# Mutating a minibinder against a DUF1493 family protein

The target is a DUF1493 family protein from Bacteroidales, possibly a single domain of it, and the binder is a 90-residue miniprotein.

Target sequence: MTIRAYITDKLKAYGITEAQLVDLSISSGLKLDSDVMDNDPTAVGIALTQTLEECILAPRLSSVSESGFSMSWNYDSVGKYYLWLCRKWGVTPNDDVLGMLGISTIIDRTDNW

Starting design: QSLNISDFEDLSDNERNAWMLYQMIIDVAEDGEDGDEDDEELFDFVVDQLLDLEKQDEEVAGSELVKEIKKSAAEAAKENMGPEYAAALV

Folding the sequences together gives this model.
């Protein structure tokens, strides 16, 4: 399975675009046509997580409004998944993403008590 | 695979949510760790959301695209987590 197919399958529900796949390739150095199994699993996981951030933060440019969060998303599940990915792959959660997903700022700021 | 999502664009919001949730199951099954509480919490939460969604909406239960990914999720859960996890996706 190629990196392109792998990432596309996981992020279809968030409206991933070709531009975002190109951004993934540039930022991660992963080749979209390479096999997932030939790549470092951690590099792939980081790339997936950061591309999900980009999907969530980017309003859909042609047809998606602010209500894009309510179109096909279960906010609680997406929030749990995003935090799971961040923990799994060592990515620092993006505060703007957490805000858009409605994740509690108290949980996000536990270390600031 | 191309960025052609025309079949995906024809899905209802509930069908898209089901697809999304089954993809989360696949990730937990493939990349999760045995006995990890956070993995089990995500799995259990997403399964509850899927069961509620399929109960409420016959279009989701009958969707060929959702059925296809549901098979993949059940196989991943069976191979990586055990048959009891696959049975939860029934």
């Amino acid at each position: 399975m190629t990196i392109r197919a792998y990432i596309t399958d996981k992020l279809k529900a968030y409206g991933i675009t070709e531009a975002q796949l190109v951004d993934l390739s540039i930022s991660s150095g992963l080749k979209l046509d390479s096999d997932v199994m030939d790549n470092d699993p951690t590099a792939v996981g980081i790339a997936l997580t950061q591309t999900l951030e980009e999907c969530i933060l980017a309003p859909r440019l042609s047809s998606v409004s602010e209500s894009g969060f309510s179109m096909s998303w279960n906010y609680d599940s997406v929030g749990k998944y995003y935090l799971w990915l961040c923990r799994k792959w060592g990515v620092t959660p993006n505060d703007d993403v957490l805000g858009m997903l409605g994740i509690s700022t108290i949980i996000d700021r536990t270390d600031n008590w | 695979q191309s960025l052609n999502i025309s079949d995906f664009e024809d899905l209802s919001d509930n069908e898209r949510n089901a697809w999304m949730l089954y993809q989360m199951i696949i990730d937990v099954a493939e990349d999760g760790e045995d006995g990890d509480e956070d993995d089990e919490e995500l799995f259990d939460f997403v399964v509850d959301q899927l069961l509620d969604l399929e109960k409420q909406d016959e279009e989701v239960a009958g969707s060929e695209l959702v059925k296809e990914i549901k098979k993949s999720a059940a196989e991943a859960a069976k191979e990586n987590m055990g048959p009891e996890y696959a049975a939860a996706l029934v």

The binder sits on the target mainly through its first two helices. Its Met20, Met24, Val28, Leu42 and Phe45 cover a patch that includes target Tyr14, Val78, Tyr81 and Trp84, while acidic side chains pair with target Lys10, Lys80, Arg87 and Lys88.

All structures and outcomes here come from a prediction model, and real binding may differ. Each variant is built on and compared with the reference, the best design so far. Mutations are always in the binder.

## 1. Met24 to Trp, Glu33 to Asp

Met24, in helix 1, rests against target Ser77, Val78 and Tyr81; Glu33, in a loop, forms a salt bridge with target Lys88. Predicted affinity is far lower, and the variant cannot be placed with confidence. Tryptophan may be too bulky here, though the shortened acid could also contribute. Neither mutation is kept.

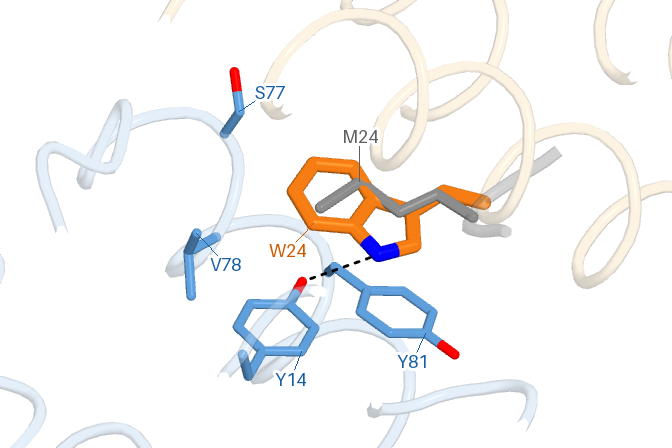
Met24 to Trp near target Ser77, Val78 and Tyr81, with the old side chain gray, the new one orange and target residues blue. Each close-up shows one of several predicted models, with close polar atoms joined by dashes; some don't hold up in repeat predictions, and the text doesn't count them.

## 2. Arg16 to Lys, Phe45 to Tyr

Arg16, in helix 1, grazes target Ala13, and Phe45, in helix 2, lies against target Asp76, Ser77 and Lys80. Predicted affinity is essentially unchanged. Both conservative replacements keep the same partners, and the starting design remains the reference.

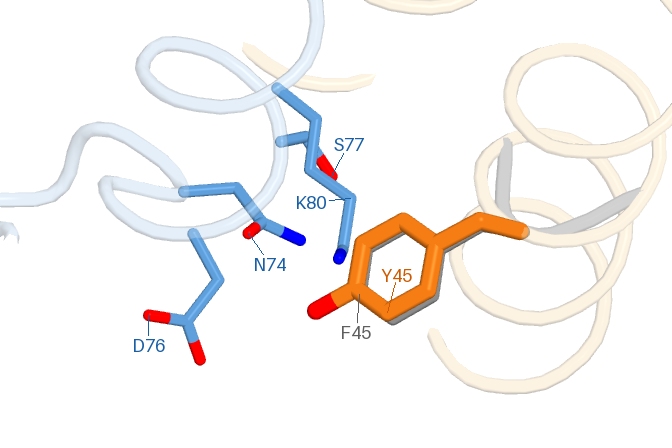
Phe45 to Tyr beside target Asp76, Ser77 and Lys80.

## 3. Asp31 to Ala

Asp31, in helix 1, touches target Trp89 and makes a backbone hydrogen bond to target Lys88. The mutation leaves predicted affinity about level and is not kept. Alanine preserves that bond and touches target Trp84 instead, suggesting the carboxylate is dispensable.

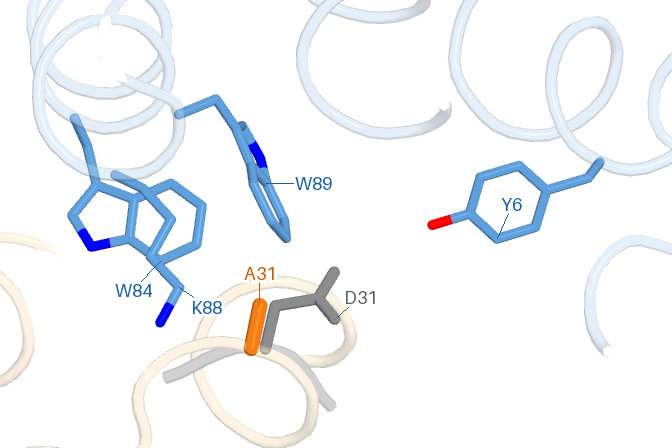
Asp31 to Ala near target Trp84, Lys88 and Trp89.

## 4. Met20 to Phe, Leu42 to Glu

Met20 contacts target Ala13, Tyr14, Asn74 and Val78; Leu42, in helix 2, covers target Lys80, Tyr81 and Trp84. Predicted affinity is lower, so both mutations are dropped. The binder shifts, Phe20 trades target Asn74 for Tyr81, and Glu42 only brushes target Trp84 and Arg87. A charge probably suits this aromatic patch poorly, but Phe20 may share responsibility.

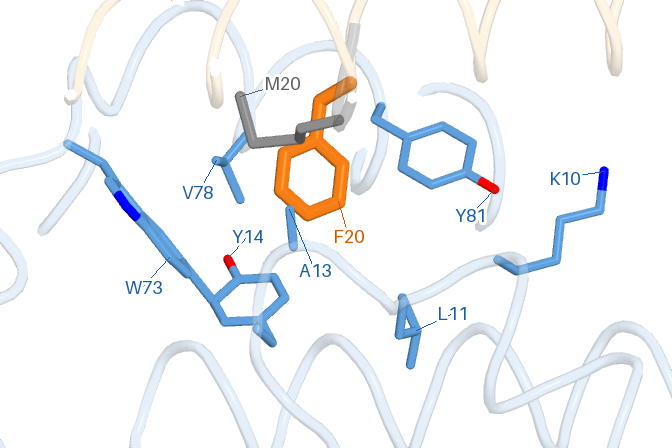
Met20 to Phe among target Ala13, Tyr14, Val78 and Tyr81.

## 5. Leu42 to Ile

Here only Leu42 changes, over target Lys80, Tyr81 and Trp84. There is no appreciable change in predicted affinity. Isoleucine reaches the same three residues, so a similar hydrophobe appears to serve equally well. Leucine stays.

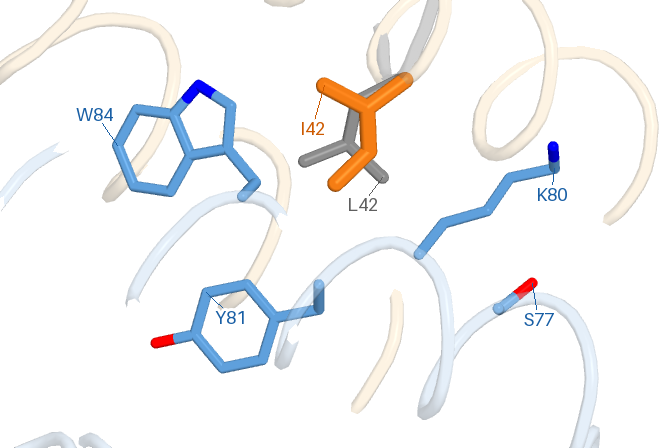
Leu42 to Ile against target Lys80, Tyr81 and Trp84.

## 6. Leu3 to Ala, Asp27 to Met

Leu3, in a loop, has no lasting target contact. Asp27, in helix 1, forms a salt bridge with target Lys10, hydrogen-bonds to Tyr81 and touches Trp84. Predicted affinity holds steady, and the reference stands. Met27 packs against target Lys10, Leu48 and Tyr81, while binder Glu30 picks up a bridge to Lys10. Together these may compensate for the lost polar bonds.

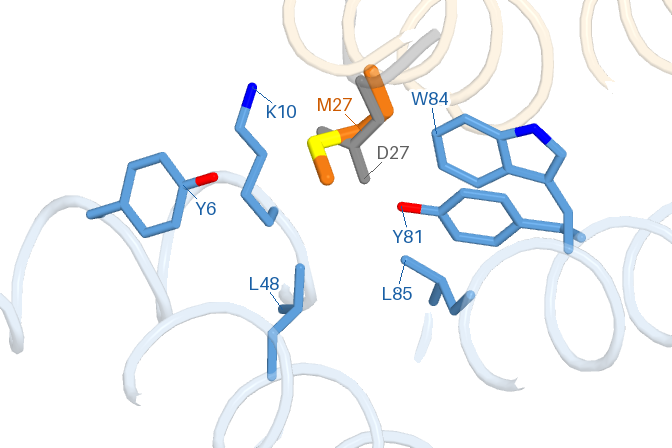
Asp27 to Met near target Lys10, Leu48 and Tyr81.

## 7. Asp27 to Phe

A ring replaces the aspartate that bonds with target Lys10 and Tyr81. This variant has lower predicted affinity and is set aside. Phe27 touches target Lys10, Leu48, Tyr81, Trp84 and Leu85, but loses both polar bonds, with no substitute bridge from binder Glu30. The rigid ring may also fit less easily than flexible methionine.

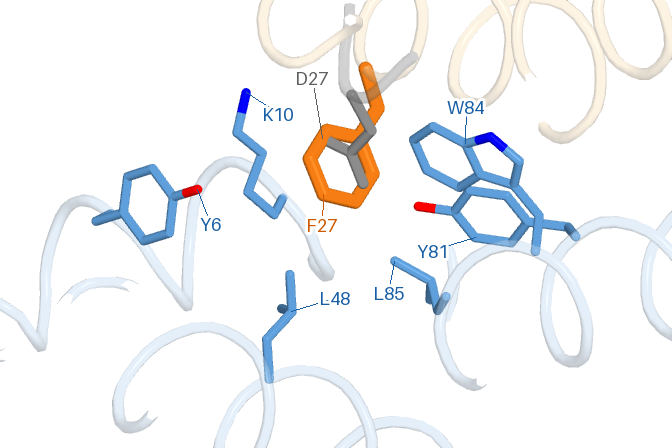
Asp27 to Phe among target Lys10, Leu48, Tyr81, Trp84 and Leu85.

## 8. Phe45 to Tyr

This time Phe45, against target Asp76, Ser77 and Lys80, is mutated alone. Predicted affinity is higher, and the variant becomes the reference. Tyr45 keeps the same partners, while binder Trp19 and Gln23 now reach target Asp9. A hydroxyl plausibly suits these polar surroundings, although it shows no new hydrogen bond. Lys16 may have masked the benefit in variant 2.

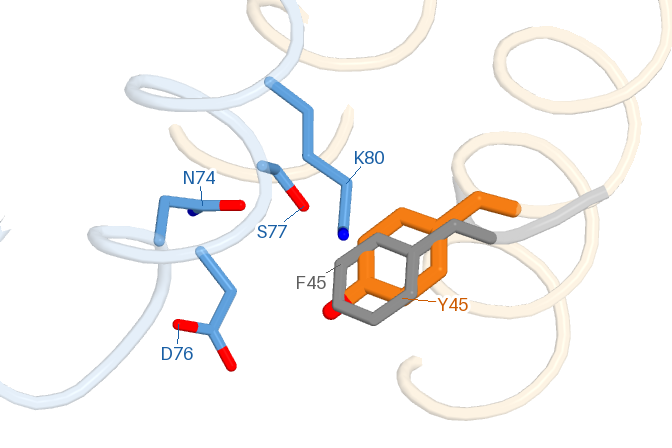
Phe45 to Tyr near target Asn74, Asp76, Ser77 and Lys80.

## 9. Asp31 to Glu, Asp38 to Asn

In the new reference, Asp31 touches target Trp84 and pairs with Lys88, while Asp38, in helix 2, pairs with target Arg87. Predicted affinity barely moves. Glu31 makes a backbone hydrogen bond to target Lys88 and touches Trp89, and Asn38 hydrogen-bonds to target Arg87. Neither salt bridge seems essential, and neither mutation is kept.

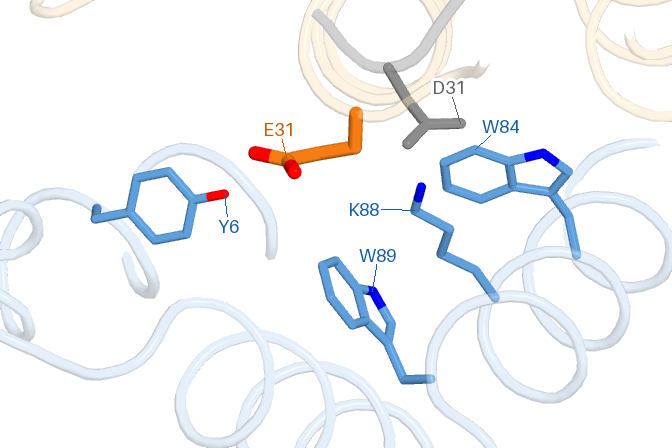
Asp31 to Glu near target Trp84, Lys88 and Trp89.

## 10. Ser72 to His

Binder Ser72, in helix 4, makes no steady contact with the target. Predicted affinity is about the same. Histidine makes none either, which probably explains the indifference. Serine stays.

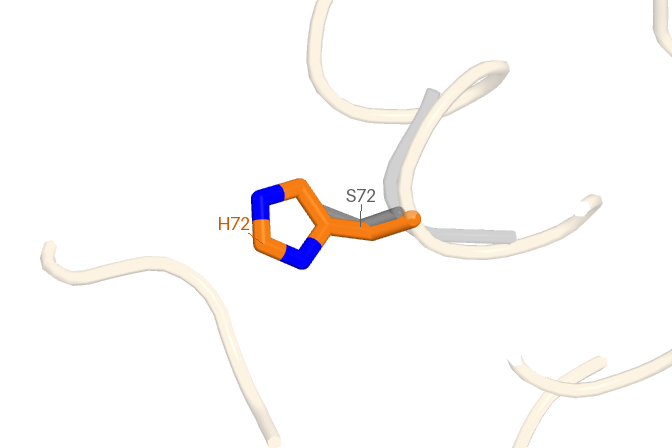
Ser72 to His, with no target residue close enough to draw.

## 11. Leu42 to Phe, Lys67 to Arg

Leu42 covers target Lys80, Tyr81 and Trp84, while Lys67, in helix 4, has no stable partner on the target. The pair gives higher predicted affinity and is carried forward. Phe42 keeps all three contacts, and binder Tyr45 gains a hydrogen bond to the backbone of target Ser77. A broader ring against two aromatics is the likelier cause, since Arg67 also lacks contacts, but the mutations are not tested separately.

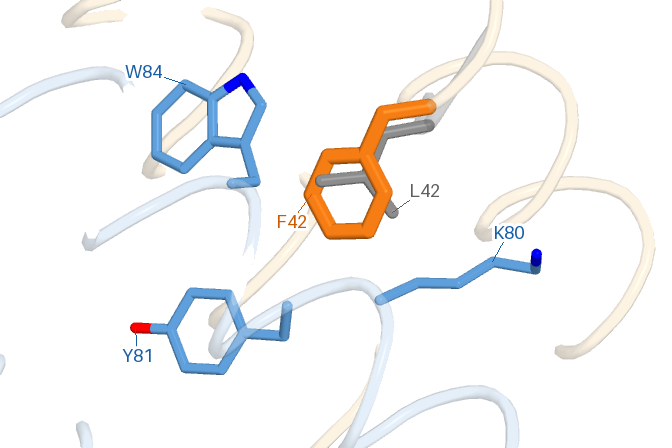
Leu42 to Phe against target Lys80, Tyr81 and Trp84.

## 12. Asp38 to Glu, Ser72 to His

Asp38 now simply rests against target Arg87, and binder Ser72 remains outside the interface. Predicted affinity comes out lower, so the reference is retained. Glu38 gains a salt bridge to target Arg87, but binder Trp19 and Gln23 lose target Asp9, and binder Met20 loses target Val78. Since His72 was neutral earlier, the longer acid is the likelier cause, perhaps by unsettling helix 1.

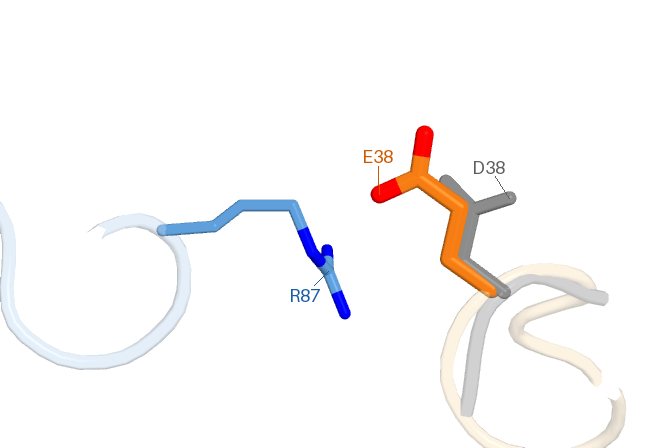
Asp38 to Glu beside target Arg87.

## 13. Asp39 to Ser

Asp39, in helix 2, hydrogen-bonds to target Trp84 and forms a salt bridge with Arg87. With serine, predicted affinity is lower, and aspartate stays. The hydrogen bond survives, but the bridge disappears, as do helix 1's contacts with target Asp9. The negative charge probably helps anchor the binder.

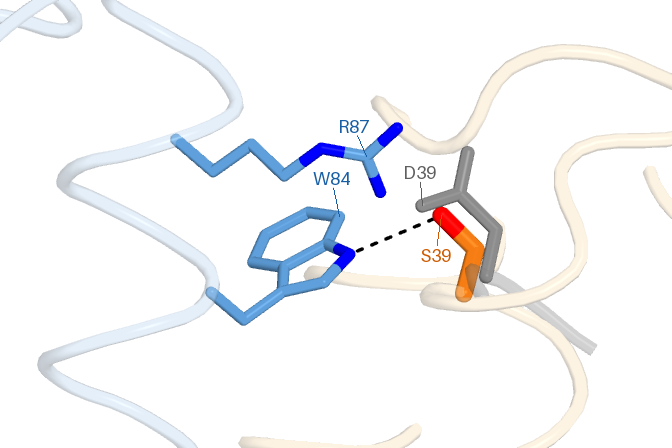
Asp39 to Ser near target Trp84 and Arg87.

## 14. Gln1 to Ser, Asp13 to Gln

Neither the terminal Gln1 nor Asp13, in helix 1, steadily touches the target in this reference. Predicted affinity is higher, and both mutations are adopted. Gln13 packs against target Ser70, while Ser1 makes no lasting contact. The longer, neutral side chain may reach the surface better, though a contribution from Ser1 cannot be excluded.

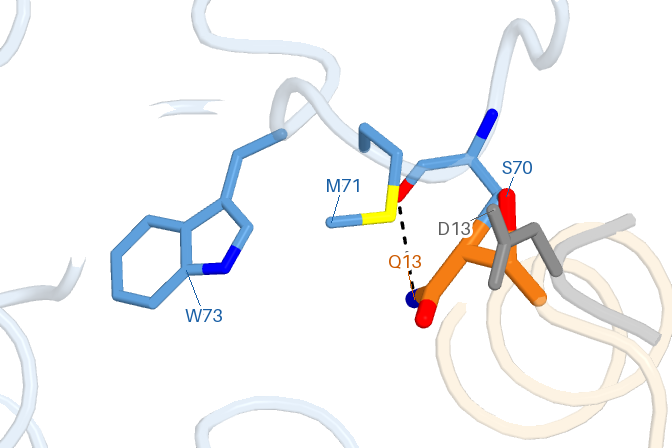
Asp13 to Gln near target Ser70, Met71 and Trp73.

## 15. Asn17 to Gln, Leu53 to Tyr

Asn17, in helix 1, only skims target Ser70, and Leu53, in helix 2, has no steady target contact. The result is lower predicted affinity, and both are discarded. Gln17 hydrogen-bonds to target Ser77 and the backbone of Asn74, which Tyr53 also grazes. These added contacts do not explain the decline.

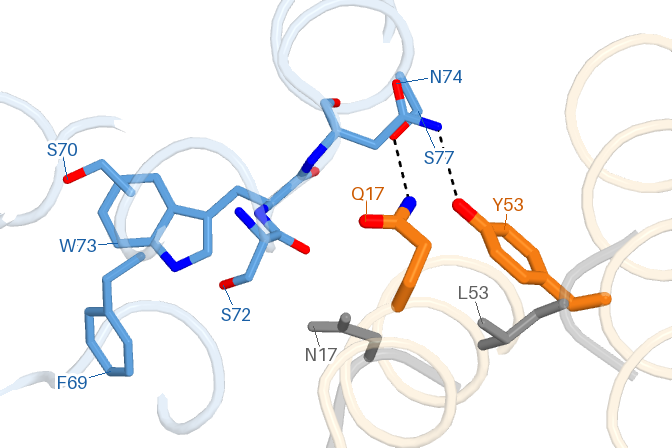
Asn17 to Gln and Leu53 to Tyr near target Ser70, Asn74 and Ser77.

## 16. Phe8 to Leu, Asp39 to Pro

Phe8, in a loop, lies against target Lys12 and Ala13; Asp39 bonds with target Trp84 and Arg87. Predicted affinity is much lower, with no reliable placement of the binder. Proline removes the charge and may distort helix 2, while leucine offers less surface than phenylalanine. Their effects cannot be separated, and neither is kept.

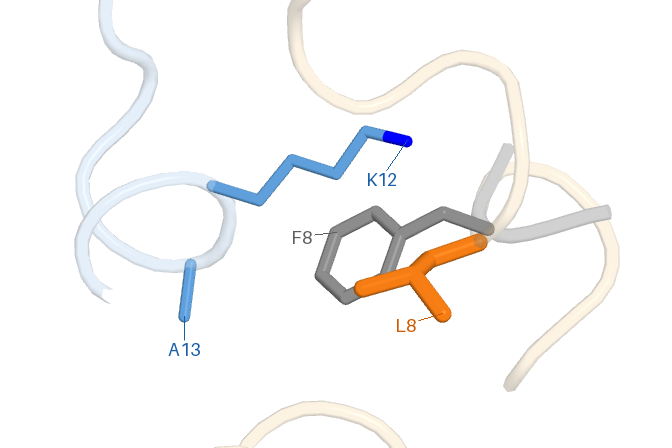
Phe8 to Leu near target Lys12 and Ala13, with the variant laid onto the reference's pose.

## The final design

Variant 14 is the best overall, with a confidently modelled interface and far higher predicted affinity than the start. It carries Gln1 to Ser, Asp13 to Gln, Leu42 to Phe, Phe45 to Tyr and Lys67 to Arg.

Final design: SSLNISDFEDLSQNERNAWMLYQMIIDVAEDGEDGDEDDEEFFDYVVDQLLDLEKQDEEVAGSELVREIKKSAAEAAKENMGPEYAAALV

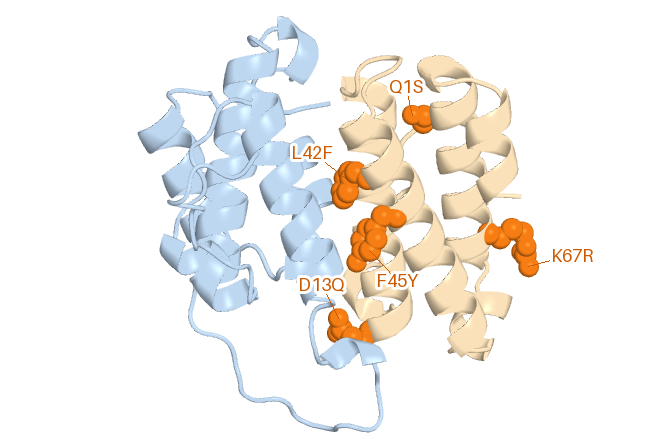
The final complex, with the target pale blue, the binder pale orange and mutated side chains as orange spheres.

## What this target wants

The predictions favor hydrophobic cover over target Tyr81 and Trp84, supplied by binder Met24, Val28 and Phe42, with Met20 and Phe8 against target Ala13. At the polar rim they favor binder Tyr45, which ends up hydrogen-bonded to target Asp76 and Ser77, and probably Gln13 beside target Ser70.

Among the binder's acids, Asp39 is worth keeping for target Arg87 and Trp84. Asp27 suits target Lys10 and Tyr81, though methionine appears tolerable, and position 31 is permissive.

The predictions disfavor phenylalanine at binder position 27 and serine at 39. Less certainly, because they come from paired mutations, they warn against tryptophan at 24, glutamate at 38 or 42, and proline at 39. Extra contacts alone do not ensure higher predicted affinity.